# Nanobody mutations against NADPH-dependent 7-cyano-7-deazaguanine reductase

The target is a bacterial NADPH-dependent 7-cyano-7-deazaguanine reductase.

Target sequence: MPSRPDKNLETFPNPTQERDYHIHMEIPEFTCLCPKTGQPDFATLILDYIPDKKCVELKSLKLYIWSFRDENAFHEAVTNRIVDDLATALQPRYLRLTAKFYVRGGIFTTVVAEHRHSGWTPLPSVDLFHFDSQPSTRG

Starting nanobody, numbered sequentially: QVQLQESGGGLVQAGGSLRLSCVASGRTSTIGIYVWFRQAPGKERKFVAAILRFNALYAESVKGRFTISRDNAKNTVHLQMNSLKPEDTAVYYCHSLSLEERKEYWGKGTQVTVSS

The predicted pose of the binder on its target:
């Protein structure tokens, strides 16, 4: 079906609210415009979140991400804007967005932004060796 | 190593059409994005169009006139240029981006000249 960009984020009820569980999503085709040159910037986004009452609907997320393709934005600003929009729509216990931008001026930039519900006390988590929500270098 | 080779440039009358091709060779499986840029003499390179796995993007100056497409079986990207104008005159460069390899590649360019 043909799709149009849309900033509206649809949600559905979290089917398992009594458990902290992680949702990991890879979004390989993020695009926005460089504010200085007007040319496109490209990134892969990695979204990790622990839902509270709501989960994001995937088609809506796809259209929301696509809606940035014609917007001028610094890497730092757009990454934080997306975190703020998702946090508002989902009110998650935890959310992290990692934006891996393709080269600009010889530099590959990764921006990591997090949202944590202020009242959330995490239960013991599963230690997953390859959980990509961590920003630190792993050896 | 990836090598990009453009073809299909030439001289055309205003209002005419050209189809540019870019053939990628080497270890092309990691290329996520192909981009066409163009450069007029003494000017900076400017974005024309990009094709990702699922989406295409166009500079405003070429929307409705140019179409980018890719044939993954042949590792080839095309730029169909219709309704050409003298301001489209430039060297057109094929460009590819690999996030996994953290590399970008450029072709040598193909000249497009649009006469009035």
């Amino acid at each position: 079906m043909p799709s149009r960009p849309d900033k509206n984020l649809e949600t559905f009820p979290n089917p398992t609210q009594e458990r902290d569980y992680h949702i990991h999503m890879e979004i390989p085709e993020f695009t926005c415009l460089c504010p200085k040159t007007g040319q496109p910037d490209f990134a892969t986004l990695i979204l990790d979140y622990i839902p509270d009452k709501k989960c994001v609907e995937l088609k809506s997320l796809k259209l929301y991400i696509w809606s940035f393709r014609d917007e001028n934005a610094f890497h730092e600003a757009v990454t934080n804007r997306i975190v703020d929009d998702l946090a508002t729509a989902l009110q998650p216990r935890y959310l992290r967005l990692t934006a891996k931008f393709y080269v600009r001026g010889g530099i590959f930039t990764t921006v990591v932004a997090e949202h944590r519900h202020s009242g959330w006390t995490p239960l013991p988590s599963v230690d997953l060796f390859h959980f990509d929500s961590q920003p630190s270098t792993r050896g | 190593q990836v090598q990009l080779q453009e073809s299909g440039g030439g001289l055309v009358q205003a209002g005419g059409s050209l189809r540019l091709s870019c053939v990628a060779s080497g270890r092309t499986s990691t290329i996520g994005i192909y981009v066409w840029f163009r450069q007029a003499p003494g000017k900076e390179r400017k974005f024309v169009a990009a094709i990702l796995r699922f989406n295409a993007l166009y500079a405003e100056s070429v929307k409705g006139r140019f179409t980018i497409s890719r044939d993954n079986a042949k590792n080839t990207v095309h730029l169909q240029m219709n309704s050409l104008k003298p301001e489209d005159t430039a060297v057109y460069y094929c460009h590819s981006l690999s996030l996994e390899e953290r590399k970008e590649y450029w072709g040598k360019g193909t000249q497009v000249t649009v006469s009035s």

All structures and binding effects here come from computation rather than measurement.

## p.Ala50Phe

Does p.Ala50Phe in the starting nanobody sacrifice predicted binding strength?

Result: Yes, predicted strength falls. Ala50 in the binder's CDR2 rests against target Phe42, where a phenyl ring may not fit. The variant has no reliable pose to confirm this, and the starting design remains the current lead.

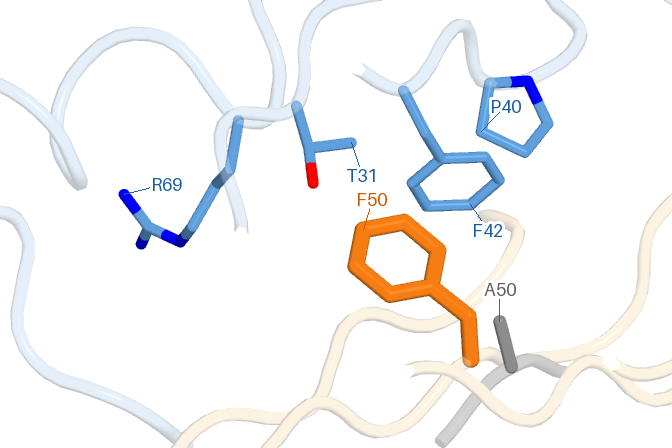
Binder p.Ala50Phe, old side chain gray and new orange, with target Thr31, Pro40, Phe42 and Arg69 in blue. These views use one predicted model apiece and draw its polar contacts as dashes; the text goes by what most predictions agree on, which may be fewer bonds.

## p.Arg53Glu/p.Leu57Met/p.Leu97Ile

Could p.Arg53Glu/p.Leu57Met/p.Leu97Ile give the binder a tighter hold?

Result: No, a looser hold is predicted. Binder Glu53 keeps the backbone hydrogen bond to target Glu29 but brings like charges together. Met57 trades target Arg69 for Pro40 and Phe42, while CDR3's Ile97 loses target Phe42. Repulsion and lost packing could both contribute.

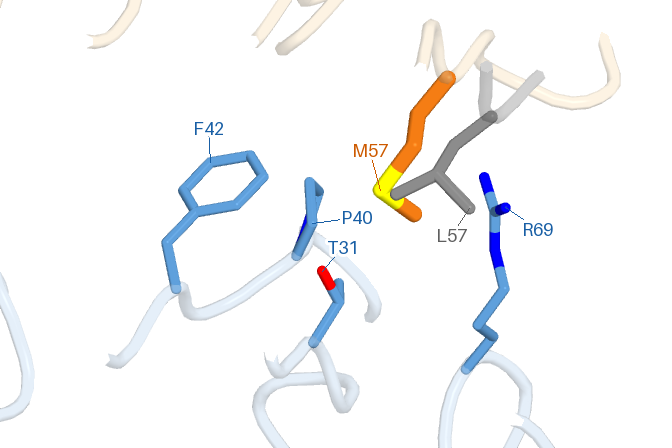
Binder p.Leu57Met with target Thr31, Pro40, Phe42 and Arg69.

## p.Gly32Met/p.Asn55Val/p.Arg102Ile

Does p.Gly32Met/p.Asn55Val/p.Arg102Ile undermine what the current lead does well?

Result: Yes, it severely undermines predicted binding, leaving no trustworthy pose. In the lead, Gly32 grazes target Tyr102, Asn55 hydrogen-bonds to target Glu29, and Arg102 lies against target Phe108. Valine lacks asparagine's hydrogen-bonding amide, one possible cause among several.

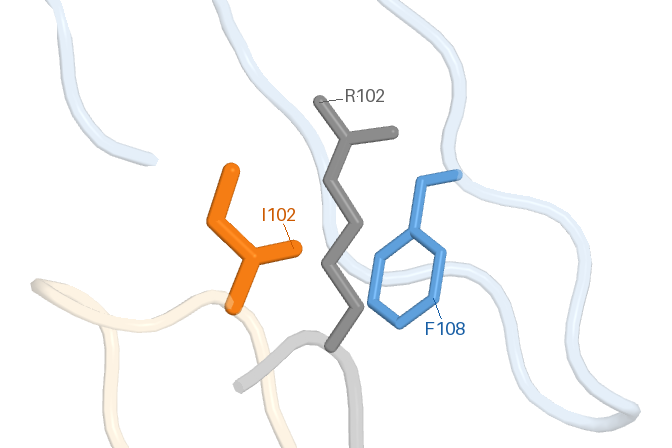
Binder p.Arg102Ile with target Phe108.

## p.Leu52Pro/p.Leu57Phe/p.Leu99Ser

What does p.Leu52Pro/p.Leu57Phe/p.Leu99Ser do to predicted affinity?

Result: It lowers predicted affinity. Binder Pro52 retains leucine's partners, Phe57 adds target Pro40 and Phe42, and Ser99 hydrogen-bonds to target Tyr102. However, binder Leu97 loses target Phe42. That loss, or proline straining CDR2, may outweigh the gains.

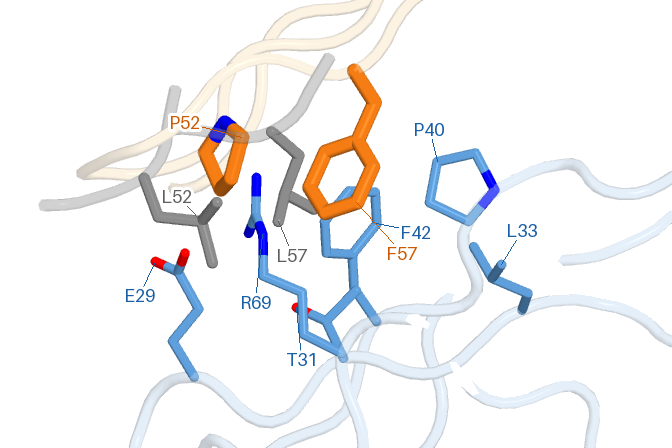
Binder p.Leu52Pro/p.Leu57Phe with target Glu29, Thr31, Pro40, Phe42 and Arg69.

## p.Ile33Arg

Does p.Ile33Arg disrupt the binder's association with the target?

Result: Yes, modelled association is badly disrupted, and no dependable pose emerges. CDR1's Ile33 sits against target Phe42 and Tyr102, an aromatic patch that probably accommodates a long, charged side chain poorly.

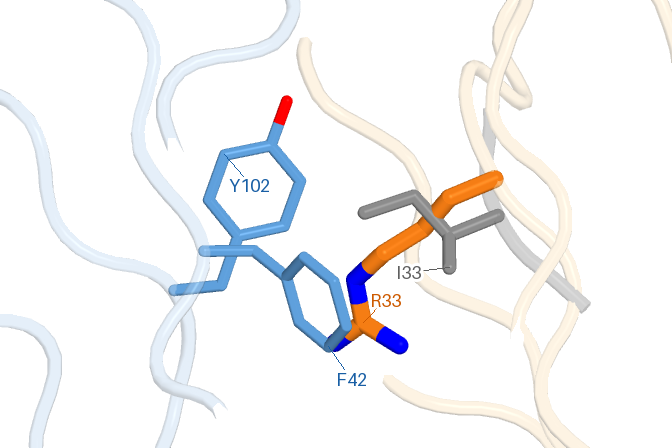
Binder p.Ile33Arg with target Phe42 and Tyr102.

## p.Leu52Phe/p.Arg53Phe/p.Ala56Ser

Does p.Leu52Phe/p.Arg53Phe/p.Ala56Ser sacrifice computed binding strength?

Result: No, computed strength improves, and this variant becomes the current lead. Binder Phe52 keeps target Glu29 and Phe42 and reaches Trp66, which binder Ser56 also brushes. Phe53 preserves the backbone bond to target Glu29. Elsewhere, framework Phe47 gains a backbone bond to target Gln39, and binder Leu99 meets target Thr44. Broader aromatic packing plausibly helps, though no mutation is isolated here.

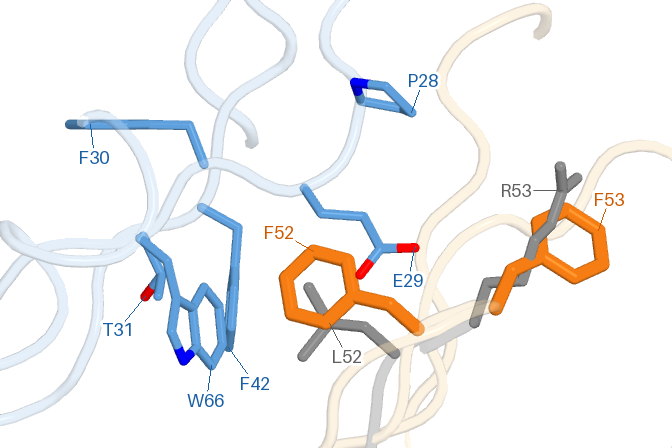
Binder p.Leu52Phe/p.Arg53Phe with target Pro28, Glu29, Phe42 and Trp66.

## p.Ile33Ser/p.Phe53Leu/p.Glu104Asp

Could p.Ile33Ser/p.Phe53Leu/p.Glu104Asp tighten the binder's hold?

Result: No, the expected hold is far looser, and the binder cannot be placed reliably. Small, polar Ser33 may cover target Phe42 and Tyr102 poorly. The mutations at binder Phe53, bonded to target Glu29, and Glu104, against target Val103, could also matter.

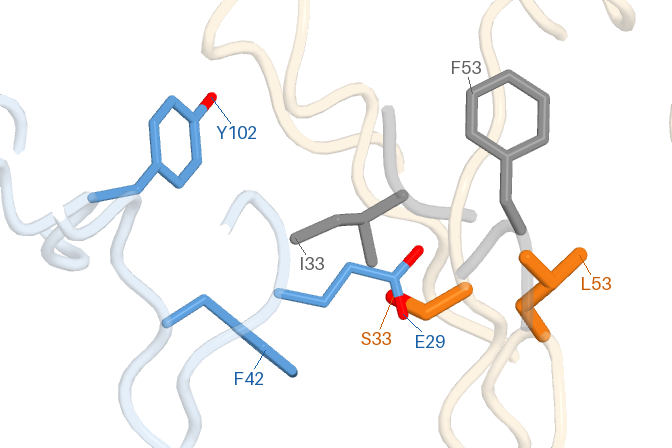
Binder p.Ile33Ser/p.Phe53Leu with target Glu29, Phe42 and Tyr102.

## p.Phe52Leu/p.Ser56Tyr/p.Lys103Glu

Does p.Phe52Leu/p.Ser56Tyr/p.Lys103Glu undermine the current lead?

Result: Yes, predicted binding weakens. Binder Leu52 keeps target Glu29 but loses Phe42 and Trp66, and binder Asn55 also leaves that tryptophan. Tyr56 only skims target Arg69, while Glu103 gives up a faint contact with target Phe108. Removing the ring at 52 is a plausible cause.

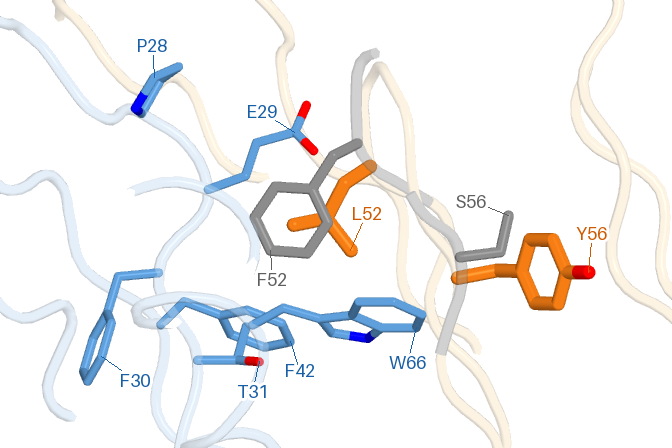
Binder p.Phe52Leu/p.Ser56Tyr with target Glu29, Phe42 and Trp66.

## p.Phe54Glu/p.Asn55Arg/p.Leu57Phe

What does p.Phe54Glu/p.Asn55Arg/p.Leu57Phe do to computed affinity?

Result: It lowers computed affinity. Binder positions 54 and 55 lose their hydrogen bonds to target Glu29, and Arg55 approaches the similarly charged target Arg69. Phe57 gains target Phe42 and Arg69, apparently without compensating, while binder Val35 loses target Phe42.

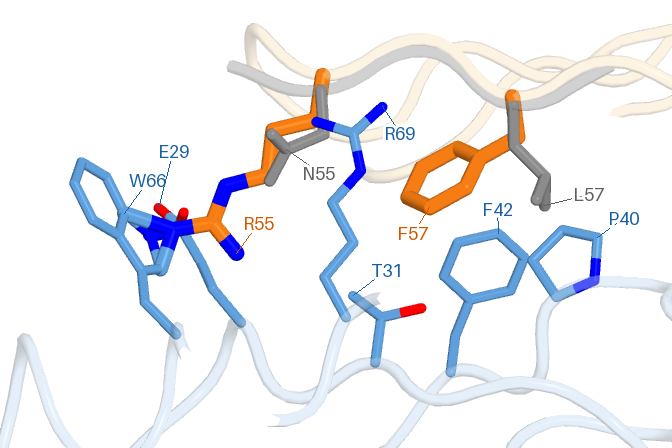
Binder p.Asn55Arg/p.Leu57Phe, the old binder overlaid on the new pose, with target Glu29, Phe42, Trp66 and Arg69.

## p.Ala50Gln/p.Leu97Pro/p.Leu99Met

Does p.Ala50Gln/p.Leu97Pro/p.Leu99Met disrupt association?

Result: Yes, predicted association suffers greatly, with no credible pose. In the lead, Ala50 and Leu97 both touch target Phe42, and Leu99 spans target Thr44, Lys100 and Tyr102. Glutamine may crowd the interface, or proline may distort CDR3.

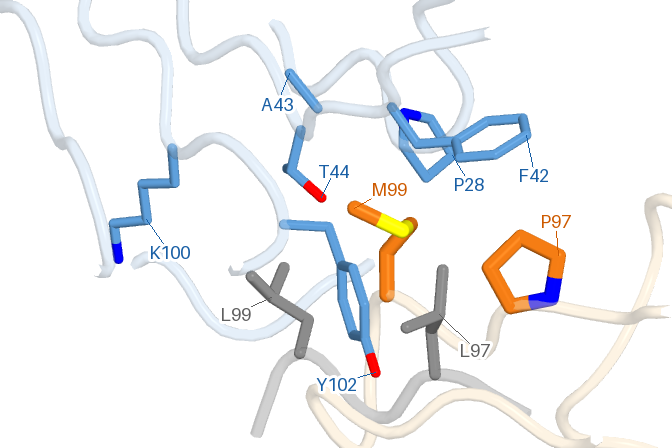
Binder p.Leu97Pro/p.Leu99Met with target Phe42, Thr44, Lys100 and Tyr102.

## p.Phe52Asn/p.Phe54His/p.Asn55Val

Does p.Phe52Asn/p.Phe54His/p.Asn55Val sacrifice modelled binding strength?

Result: Yes, modelled strength drops sharply, and the pose becomes uncertain. All three replaced CDR2 residues contact target Glu29. The variant removes both a ring against target Phe42 and an amide suited to hydrogen bonding, likely a costly combination.

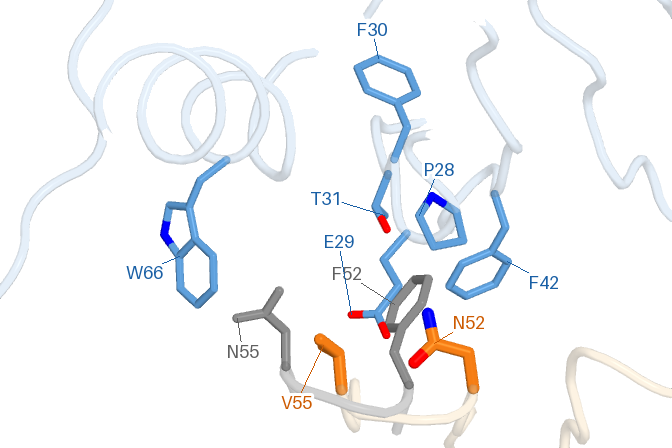
Binder p.Phe52Asn/p.Asn55Val with target Glu29, Phe42 and Trp66.

## p.Leu57Tyr

Could p.Leu57Tyr give the binder a tighter hold?

Result: No, the predicted hold loosens. Binder Tyr57 adds hydrogen bonds to target Glu29 and Thr31, but binder Val35, Phe47 and Phe52 lose interactions with target Phe42, Gln39 and Trp66, respectively. The same losses accompany Phe57 in the earlier variant of this lead, suggesting that a ring here shifts the interface.

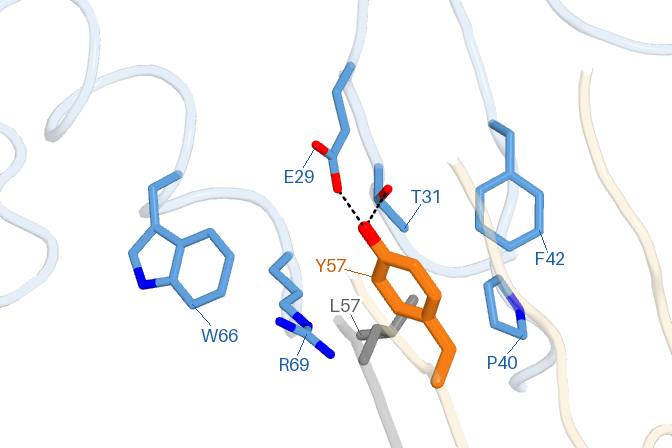
Binder p.Leu57Tyr with target Glu29, Thr31, Phe42 and Arg69.

## p.Ile33Pro/p.Leu97Ala/p.Glu104Asp

Does p.Ile33Pro/p.Leu97Ala/p.Glu104Asp undermine what the current lead does well?

Result: No, it builds on the predicted binding and becomes the current lead. Compact, nonpolar Pro33 retains target Phe42 and Tyr102, Asp104 retains target Val103, and Ala97 loses target Phe42. Binder Phe52 exchanges target Trp66 for Tyr102, and binder Phe53 gains target Pro28. With contacts both gained and lost, the source of the improvement is unclear.

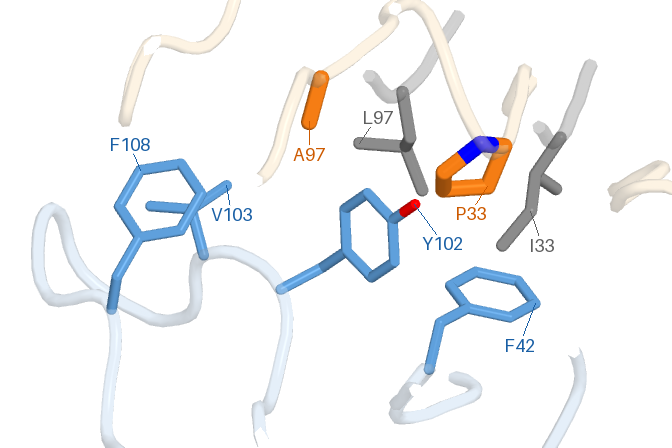
Binder p.Ile33Pro/p.Leu97Ala with target Phe42, Tyr102, Val103 and Phe108.

## p.Phe52Leu

What does p.Phe52Leu alone do to predicted affinity?

Result: It lowers predicted affinity. Binder Leu52 still meets target Glu29 and Phe42 but misses Tyr102, and new contacts from binder Leu57 and Ala97 do not compensate. This isolates a preference for phenylalanine, probably because its ring reaches more of the target's aromatic surface.

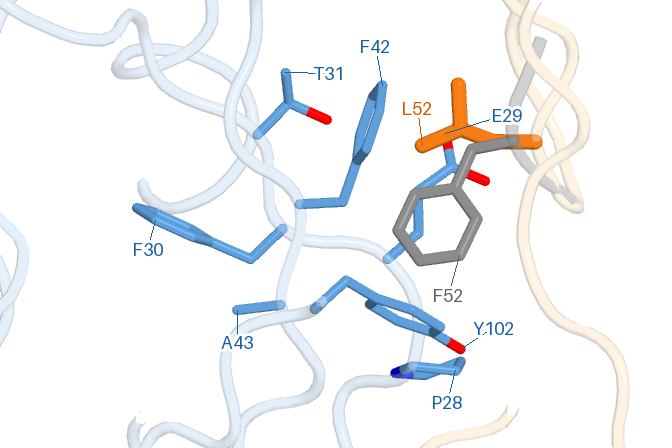
Binder p.Phe52Leu with target Glu29, Phe42 and Tyr102.

## p.Leu99Tyr

Does p.Leu99Tyr disrupt association with the target?

Result: Yes, computed association is severely disrupted. CDR3's Tyr99 gains a hydrogen bond to target Thr110 but leaves target Tyr102. Binder Phe52 loses that tyrosine too, and binder Phe53 loses target Pro28, so the bulkier side chain may unsettle CDR2 as well.

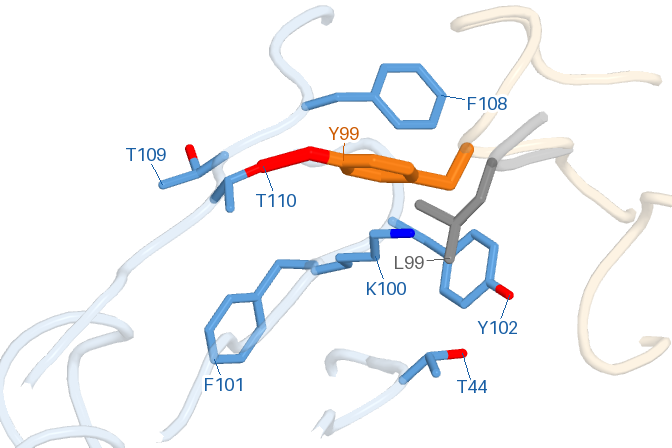
Binder p.Leu99Tyr with target Lys100, Tyr102, Phe108 and Thr110.

## p.Ala97Leu

Does p.Ala97Leu sacrifice predicted binding strength?

Result: No, predicted strength improves, making this the current lead. Restored Leu97 touches target Phe42 as well as Tyr102, probably filling space that alanine leaves empty. Binder Asn55 also gains a hydrogen bond to target Arg69, and binder Phe54 reaches target Trp66. The earlier gain therefore seems to come from Pro33, Asp104 or both, despite Ala97.

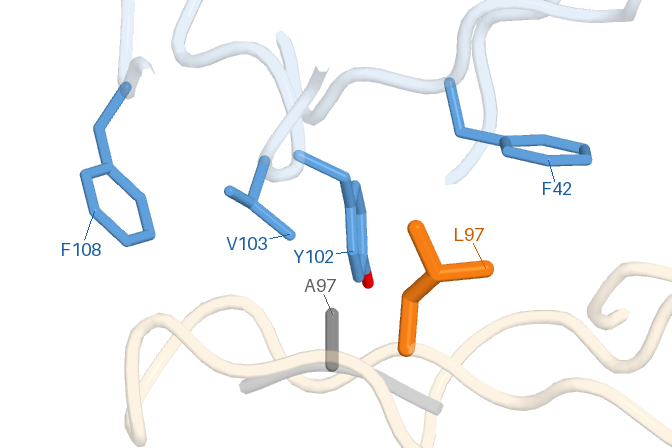
Binder p.Ala97Leu with target Phe42, Tyr102, Val103 and Phe108.

## p.Gly32Ala/p.Phe52Val/p.Ser56Phe

Could p.Gly32Ala/p.Phe52Val/p.Ser56Phe tighten the hold?

Result: No, the modelled hold is much looser, without a convincing pose. Valine is probably too short to span target Glu29, Phe42 and Tyr102 as binder Phe52 does. Added bulk at the lightly engaged binder positions 32 and 56 may also interfere.

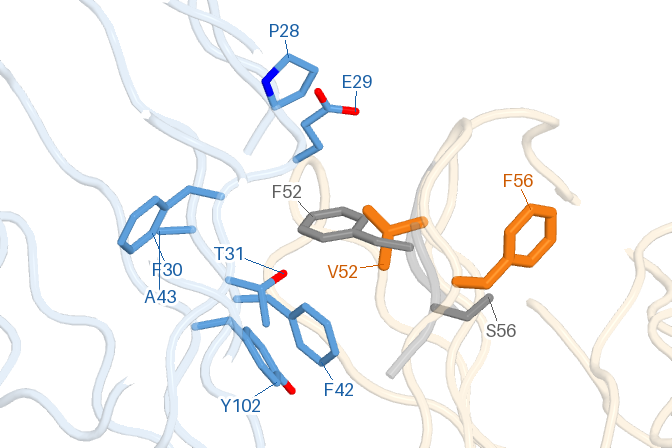
Binder p.Phe52Val/p.Ser56Phe with target Glu29, Phe42 and Tyr102.

## p.Ser56Arg/p.Leu99Val/p.Lys103Arg

Does p.Ser56Arg/p.Leu99Val/p.Lys103Arg undermine the current lead?

Result: Yes, predicted binding is much weaker. The shorter Val99 loses target Lys100 and Tyr102, and neither new arginine makes a firm contact. Binder Phe53 and Phe54 also lose their backbone bonds to target Glu29, suggesting a disturbance across both loops.

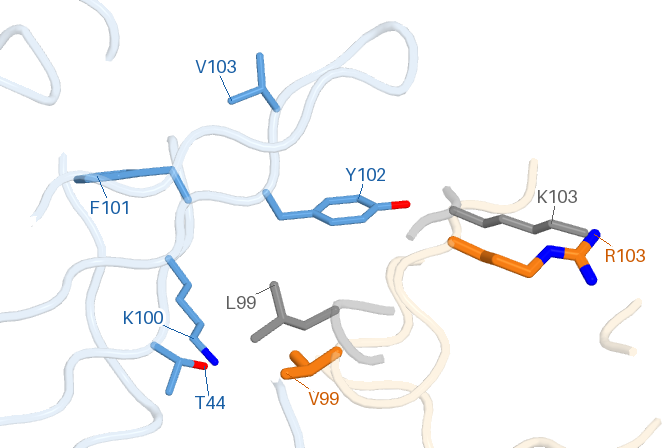
Binder p.Leu99Val/p.Lys103Arg with target Thr44, Lys100, Tyr102 and Val103.

## What this target wants from a binder

The best design carries p.Ile33Pro/p.Leu52Phe/p.Arg53Phe/p.Ala56Ser/p.Glu104Asp. It is predicted to bind far better than the starting nanobody, with a confidently modelled interface.

Final sequence: QVQLQESGGGLVQAGGSLRLSCVASGRTSTIGPYVWFRQAPGKERKFVAAIFFFNSLYAESVKGRFTISRDNAKNTVHLQMNSLKPEDTAVYYCHSLSLEERKDYWGKGTQVTVSS

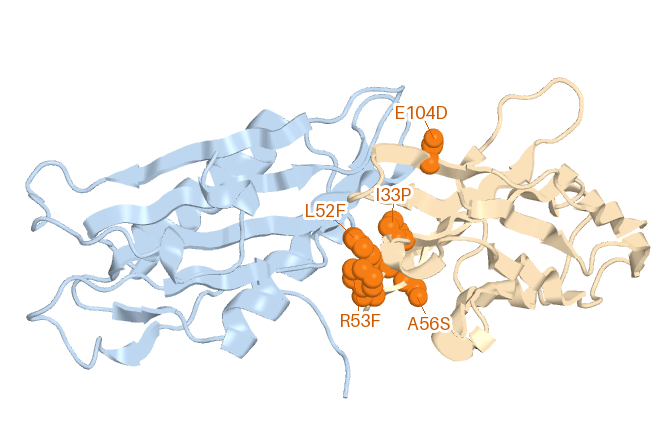
The final complex, target pale blue and binder pale orange, with side chains that differ from the start as orange spheres.

The predictions favor closely fitted nonpolar side chains around target Phe42 and Tyr102: in the binder, compact Pro33, small Ala50, aromatic Phe52, and leucines at 97 and 99. They also favor backbone hydrogen bonds from binder positions 53 to 55 to target Glu29, with binder Asn55 bonding to both target Glu29 and Arg69. Binder Leu57 suits target Pro40, while binder Arg102 and Asp104 meet target Phe108 and Val103, although neither of those two is tested alone.

Single mutations argue against arginine at binder position 33, aromatic bulk at 50, 57 or 99, and smaller side chains at 52 or 97. Combined mutations suggest, less firmly, avoiding like charges beside target Glu29 or Arg69. In these predictions, a new hydrogen bond does not pay when it comes at the expense of established packing.